# Mutations in a minibinder against a Chryseobacterium DnaA domain protein

The target is a chromosomal replication initiator DnaA C-terminal domain-containing protein from Chryseobacterium.

Target sequence: MSDKSSVLKKVKKIVSTEVGITGAELVSQCRKQEFVYARMIFTCICNKRFGITQKEIAEYLKLKQPMISLYLSNTVKDLQHNERFRRKYNACYDRLNKLEEFHDKIEARNRILSK

Starting binder sequence: QFNIYEMFSVEEILEAFREFGYDIDEDDLIEAVEENEEDYEDLDEEDMLALVAFDVVEYAEKHGAPFYLQ

Backbone model:
């Protein structure tokens, strides 16, 4: 079972891997467009899929909460109007599903072995 | 310093991958873990091993893409 800290780490790993940046660059204050897009995707997945609050995301990224709200609203716009961003966003979900498949297989195996 | 090998031996990890249909080279596993070891800190065992599997597959695809298969 994953707690919020584990979810934040996993989503960071997934998004940084897809975008081609490091996890440290994702949580940095750098304003390069690819890093900002990575933080936007990270924010949206954590908030919308996993229910992590905007406050918790802001604390993790060391940003103020209004910036998190801006990331969420901009993600909605870019998903509608920016094919390149939408492809990256969807690819992040595909990677997340693959990670969850590994987790499920490992969990099932460990339950069998620990009987 | 975190050390995943305190929880799982290299052989245990390789065997789990074979059960999942992956024939992972031992050196690729070691290199992938070394490159990503900071990401495994503070995770429970199942999350940790899942992330290792993700990282090893990504490493192998990056380094074993058509360039290495020819």
């Amino acid at each position: 079972m994953s707690d919020k800290s584990s979810v934040l780490k996993k989503v960071k790993k997934i998004v940084s891997t897809e975008v081609g940046i490091t996890g440290a660059e994702l949580v940095s204050q750098c304003r390069k467009q690819e890093f900002v897009y990575a933080r936007m995707i990270f924010t949206c997945i954590c908030n919308k899929r996993f229910g992590i609050t905007q406050k918790e995301i802001a604390e993790y990224l060391k940003l103020k909460q209004p910036m998190i709200s801006l990331y969420l609203s901009n993600t909605v716009k870019d998903l509608q109007h920016n094919e390149r961003f939408r492809r990256k966003y969807n690819a992040c979900y595909d990677r997340l599903n693959k990670l969850e498949e590994f987790h499920d297989k490992i969990e099932a195996r460990n339950r069998i072995l620990s009987k | 310093q975190f050390n995943i090998y305190e929880m799982f031996s290299v052989e245990e990890i390789l065997e789990a991958f074979r059960e999942f249909g992956y024939d992972i080279d031992e050196d690729d596993l070691i290199e992938a873990v070394e490159e990503n070891e900071e990401d495994y800190e503070d995770l429970d065992e199942e999350d940790m091993l899942a992330l290792v599997a993700f990282d090893v597959v990504e490493y192998a695809e990056k380094h074993g893409a058509p360039f290495y298969l020819q």

All structures and binding effects described here are computed, and none has been measured in an experiment.

## The faces of binder helices 1 and 3

Round 1 makes A16V in the binder's helix 1, where Ala16 rests against the target's Arg109. In this model, the mutation appears to leave the binder better at binding the target. Val16 meets the same arginine, and its extra methyl groups may cover more of the nonpolar stem of that side chain. A16V enters the working design.

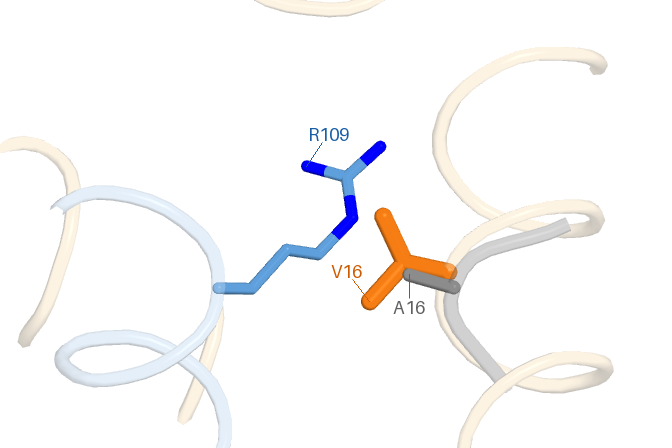
A16V beside the target's Arg109, with the old side chain in gray, the new one in orange and target residues in blue. Dashes in these pictures mark polar contacts in a single prediction; some don't hold up in repeat predictions, and the text doesn't count them.

Round 2 tests E46V in helix 3. Binder Glu46 touches the target's His103, Ile106 and Glu107, whose negative charge it shares, and hydrogen-bonds to Asn110. Predicted binding stays about where it was. Val46 keeps the three packing partners but has neither the like charge nor the hydrogen bond, so a benefit and a cost may cancel. Glu46 is retained.

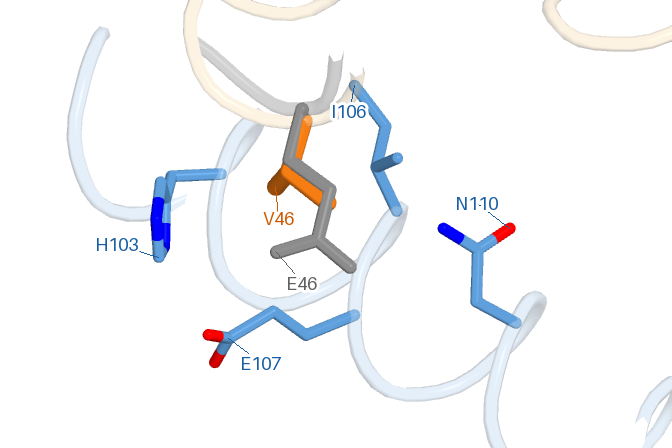
E46V with the target's His103, Ile106, Glu107 and Asn110.

Round 3 introduces E58M farther along helix 3, where the glutamate lies against the target's Thr17 and forms a salt bridge with Arg95. Versus the working design, this variant is predicted to be the weaker binder. Met58 touches both target residues but offers the arginine no opposite charge. Nonpolar contact seems a poor substitute for the ion pair, and the mutation is dropped.

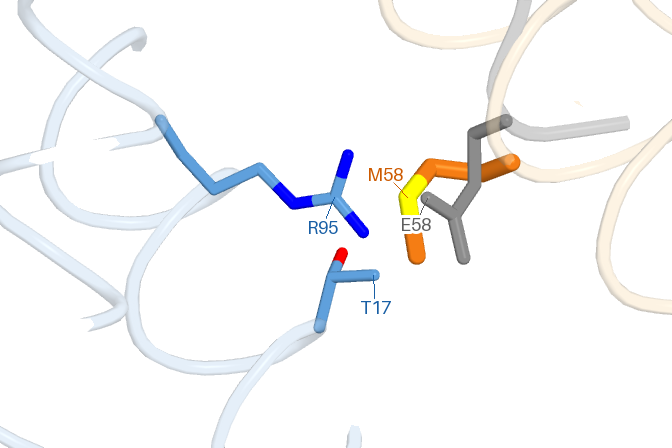
E58M with the target's Thr17 and Arg95.

Round 4 makes L51I at a helix 3 leucine that contacts the target's Leu99. According to the prediction, the variant binds about as well as the working design. Ile51 leaves Leu99 and leans on the target's Lys10 and Lys13 instead, apparently trading one patch of contact for another of similar value. Leu51 stays.

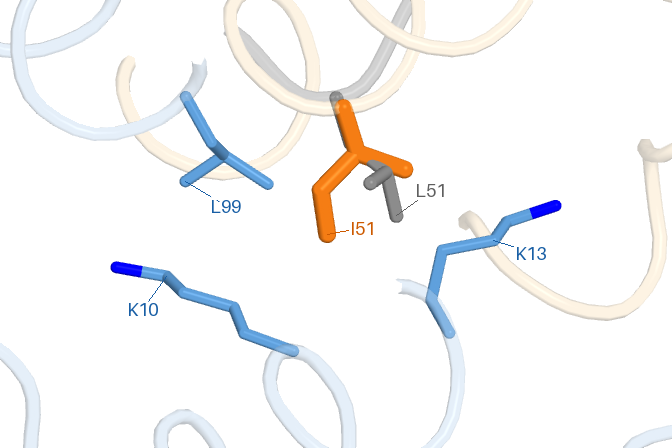
L51I with the target's Lys10, Lys13 and Leu99.

Round 5 returns to helix 1 with V16E, replacing the valine that sits against the target's Arg109. The binder appears worse at binding in this model. Glu16 keeps the contact and even adds a salt bridge to Arg109, while binder Phe54 loses touch with the target's Leu99. Binder Glu19 already pairs with this arginine, so a second acid may add too little to repay the loss of a nonpolar side chain. Val16 is kept.

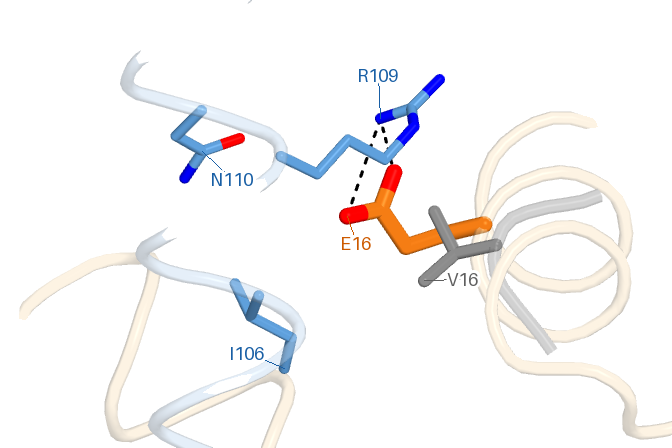
V16E with the target's Ile106, Arg109 and Asn110.

## Helix 3 near the target's Phe102 and Arg95

Round 6 tests A53I in helix 3, where the binder's small alanine touches the target's Phe102. Predicted binding rises sharply. Ile53 reaches both Phe102 and Ile106 of the target, and binder Leu51 and Phe54 pick up contacts with the target's Lys13 and Lys98, respectively. Binder Asp39 also gains a backbone hydrogen bond with the target's Lys9. The larger side chain probably fills space that alanine leaves open over a hydrophobic patch. A53I joins A16V in the working design.

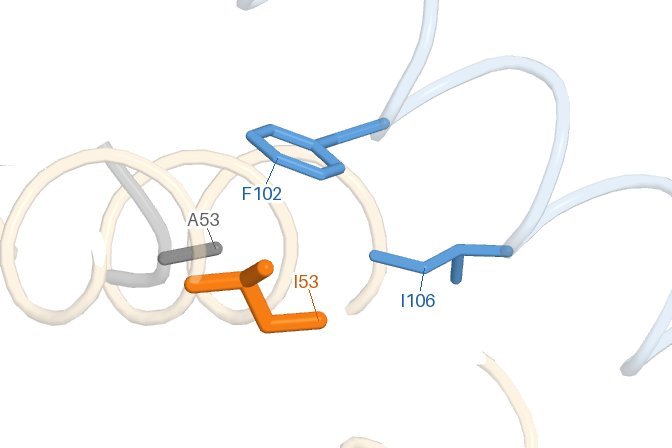
A53I with the target's Phe102 and Ile106.

Round 7 makes E58T, at a binder glutamate that now forms salt bridges with both Arg95 and Lys98 of the target. The variant is predicted to be a weaker binder than the working design. The short, neutral Thr58 only grazes the target's Thr17 and Arg95, and both ion pairs are gone. Together with the methionine result, this suggests that the position benefits from a negative charge. Glu58 remains.

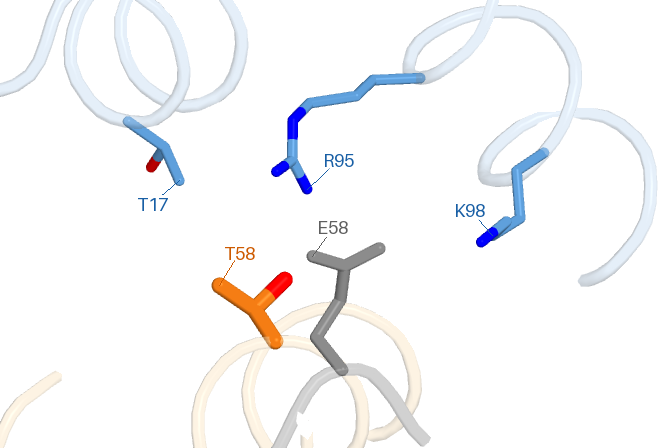
E58T with the target's Thr17, Arg95 and Lys98.

## Helices 1 and 2 and the loop before helix 3

Round 8 introduces E38D in helix 2, where the binder's glutamate makes only glancing contact with the target's Lys9. The prediction shows no real difference in binding. Asp38 is just as peripheral and carries the same charge, which may be why the shorter side chain matters so little. The working design is unchanged.

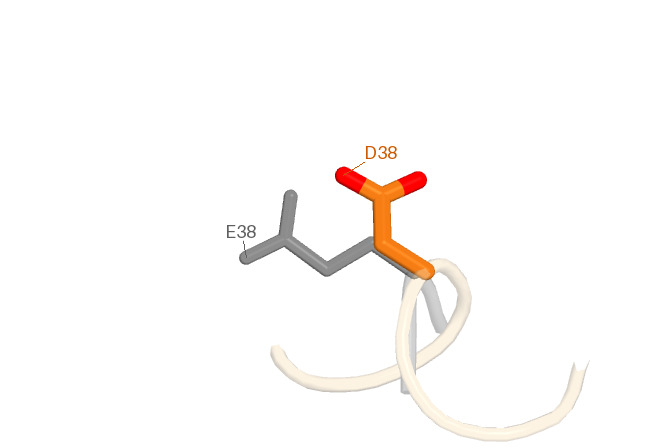
E38D, with no target residue near enough to be drawn.

Round 9 tests F20H in helix 1, whose phenylalanine lies across the target's Lys105 and Ile106. In this model, the mutation leaves the binder far worse at binding. His20 retains only Ile106, and the binder shifts on the target. Binder Glu19 no longer packs against the target's Arg109, and binder Glu46 loses its contacts with Ile106 and Asn110. A smaller, more polar ring probably cannot hold this hydrophobic spot as phenylalanine does. Phe20 is kept.

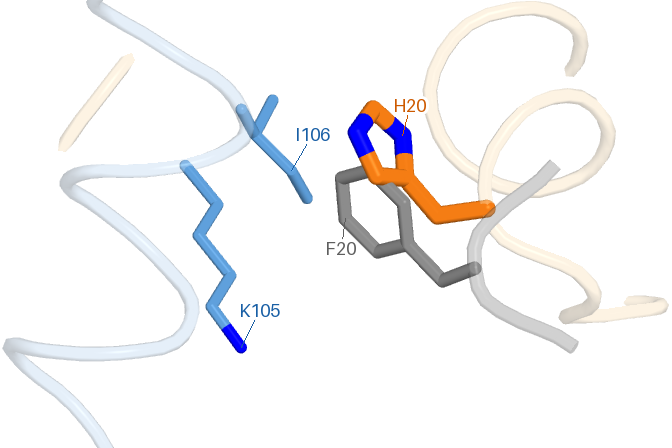
F20H with the target's Lys105 and Ile106.

Round 10 makes D39E in helix 2. Binder Asp39 sits against the target's Lys13, forms a salt bridge with it, and shares a backbone hydrogen bond with Lys9. Computed binding falls steeply. Glu39 preserves the Lys13 interactions but loses the bond to Lys9, and binder Phe54 and Glu58 both part from the target's Lys98. The extra methylene may fit poorly here, although the contact changes alone do not account for so large a drop. The mutation is discarded.

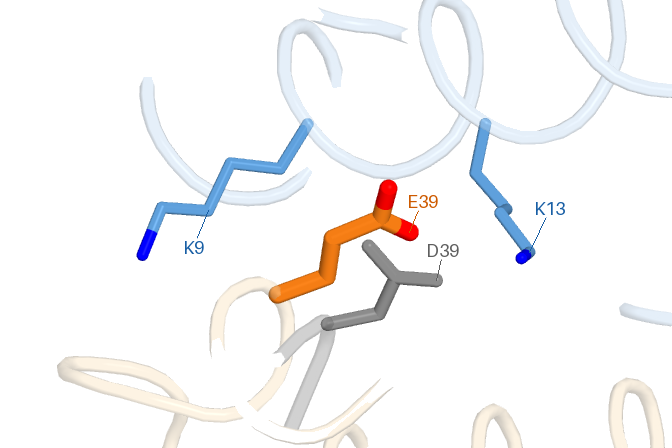
D39E with the target's Lys9 and Lys13.

Round 11 introduces E41Q in the binder loop that follows, where Glu41 makes a backbone hydrogen bond with the target's Lys9. Versus the working design, this is expected to be a weaker binder. Gln41 keeps that bond, though binder Asp39 loses its own bond to Lys9. Removing a negative charge near a lysine-rich helix could contribute, but the contacts give no firm explanation. Glu41 stays.

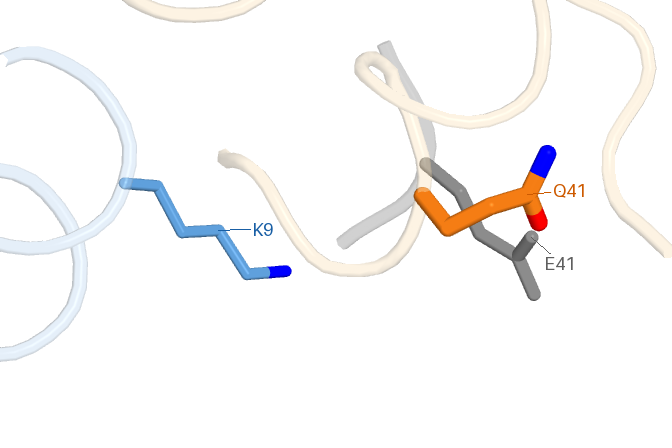
E41Q beside the target's Lys9.

Round 12 tests E19P in helix 1, where the binder's glutamate lies along the target's Arg109 and forms a salt bridge with it. According to the prediction, the variant binds less well than the working design. Pro19 scarcely reaches the arginine and cannot pair with its charge. Proline also lacks the backbone NH used in helical hydrogen bonding, so both the lost ion pair and a disturbed helix may count against it. Glu19 is retained.

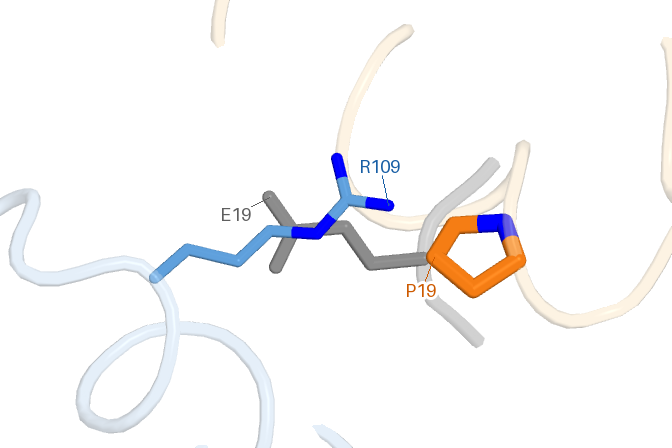
E19P beside the target's Arg109, with the old binder laid onto the new pose.

## Helix 3 and its preceding loop

Round 13 makes L49I in helix 3, where binder Leu49 contacts the target's Ile106. The modelled binder becomes worse at binding. Ile49 touches the target's His103 instead, and the pose shifts. Binder Phe8 and Glu12 move into the interface, while binder Glu19 and Phe20 lose their packing against the target's Arg109 and Ile106. Isoleucine branches closer to the backbone than leucine, which may disturb how the binder seats itself. Leu49 stays.

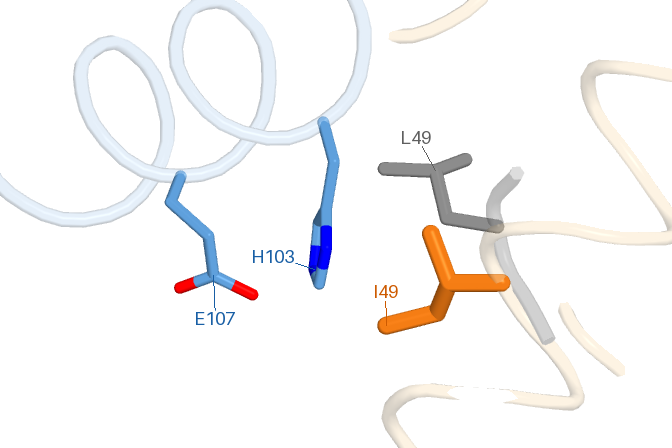
L49I with the target's His103 and Glu107, with the old binder laid onto the new pose.

Round 14 tests E41D at the binder loop residue that shares a backbone hydrogen bond with the target's Lys9. Predicted binding goes down. Asp41 keeps both the bond and the negative charge, so charge alone cannot explain why glutamate does better than both replacements. The contacts leave the reason open, and Glu41 is again retained.

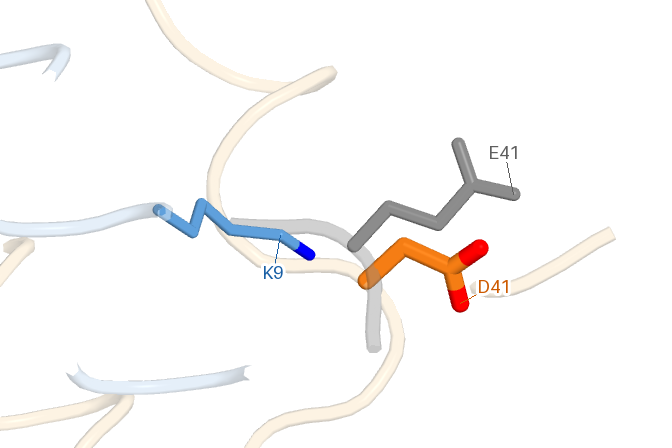
E41D beside the target's Lys9.

Round 15 introduces L49V, replacing the helix 3 leucine that rests on the target's Ile106. This variant is computed to be a weaker binder than the working design. Like isoleucine, Val49 turns to the target's His103, and the pose shifts with the same gains and losses along helix 1. Both substitutes branch at the beta carbon, which suggests that leucine's shape matters beyond its hydrophobicity. The mutation is not adopted.

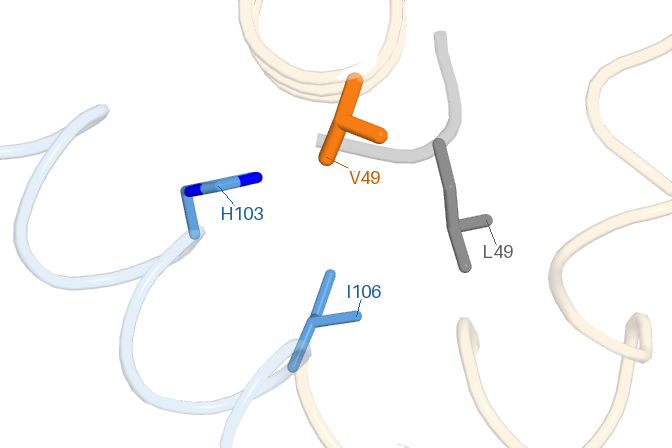
L49V with the target's His103 and Ile106.

Round 16 repeats E46V, now in a binder carrying Ile53. Here binder Glu46 touches the target's Ile106 and the like-charged Glu107, and hydrogen-bonds to Asn110. The prediction has the variant binding worse than the working design. Val46 adds contact with the target's His103 and removes the like charge, but gives up the hydrogen bond, and binder Phe54 and Glu58 lose the target's Lys98. A trade that was even in round 2 seems to depend on the surrounding residues, though the contacts do not establish why. Glu46 remains.

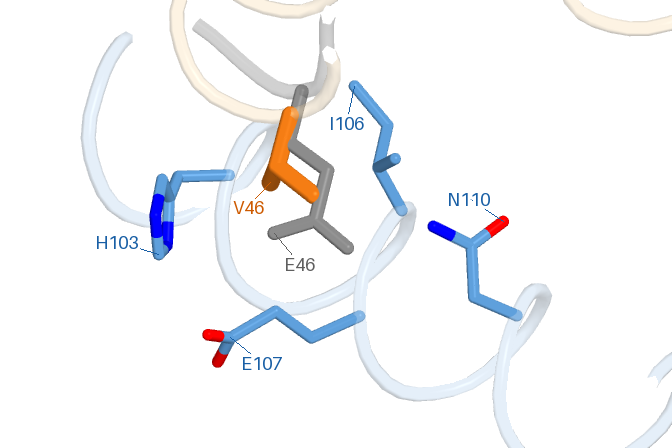
E46V in the Ile53 background, with the target's His103, Ile106, Glu107 and Asn110.

Round 17 makes F54L in helix 3, where the binder's aromatic ring contacts the target's Arg95, Lys98, Leu99 and Phe102. In this model, the mutation appears to improve binding. Leu54 keeps Lys98, Leu99 and Phe102 but no longer reaches Arg95. Binder Glu58 and Glu61 lose salt bridges to Lys98, and binder Asp39 loses its backbone bond with the target's Lys9. These losses do not explain a gain, but the smaller leucine may fit more comfortably next to Ile53. F54L is carried forward.

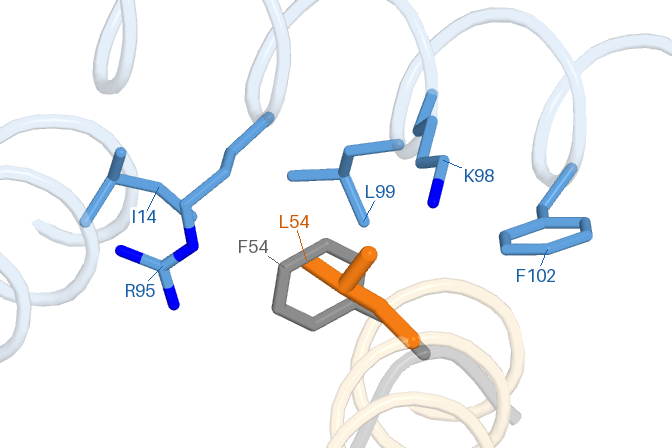
F54L with the target's Ile14, Arg95, Lys98, Leu99 and Phe102.

## The resulting interface

The best design overall combines A16V, A53I and F54L. It is predicted to bind far better than the starting binder, and its interface is modelled with confidence.

Final binder sequence: QFNIYEMFSVEEILEVFREFGYDIDEDDLIEAVEENEEDYEDLDEEDMLALVILDVVEYAEKHGAPFYLQ

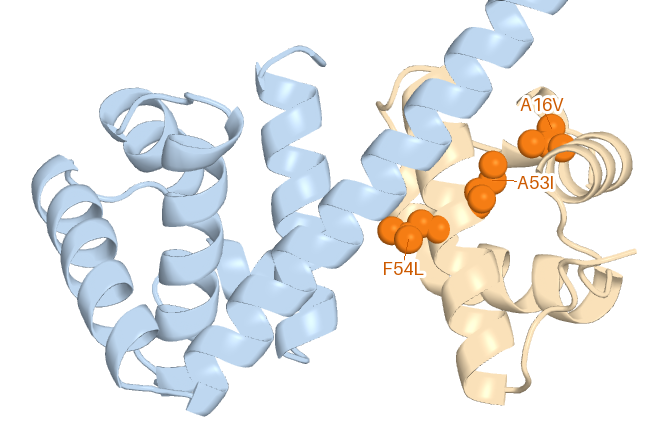
The whole final complex, with the target in pale blue, the binder in pale orange and the side chains that differ from the start as orange spheres.

The predictions favor close hydrophobic coverage of the target's Leu99, Phe102 and Ile106, supplied by binder Phe20, Leu49, Ala50, Leu51, Ile53 and Leu54. Fit appears to matter more than bulk: enlarging position 53 to isoleucine gives the largest predicted gain, yet leucine does better than phenylalanine at 54. Position 20 favors phenylalanine over histidine, position 49 favors leucine over beta-branched residues, and position 51 accepts leucine or isoleucine. Valine is the preferred residue of those tried at 16, although it is not among the main contacts in the final model.

Around this core, the predictions favor acidic binder residues facing the target's basic ones, notably Glu19 at Arg109, Asp39 at Lys13 and Glu58 at Arg95. Binder Asp47 and Asp55 also pair with the target's Lys10 and Lys13, but neither is tested. Glutamate is preferred at binder position 41 and, with Ile53 present, at 46, while the peripheral position 38 accepts either acid. The changes to avoid, according to the predictions, are histidine at 20 and glutamate at 39 above all, followed by proline at 19, beta branching at 49, a neutral residue at 58 and an extra acid at 16.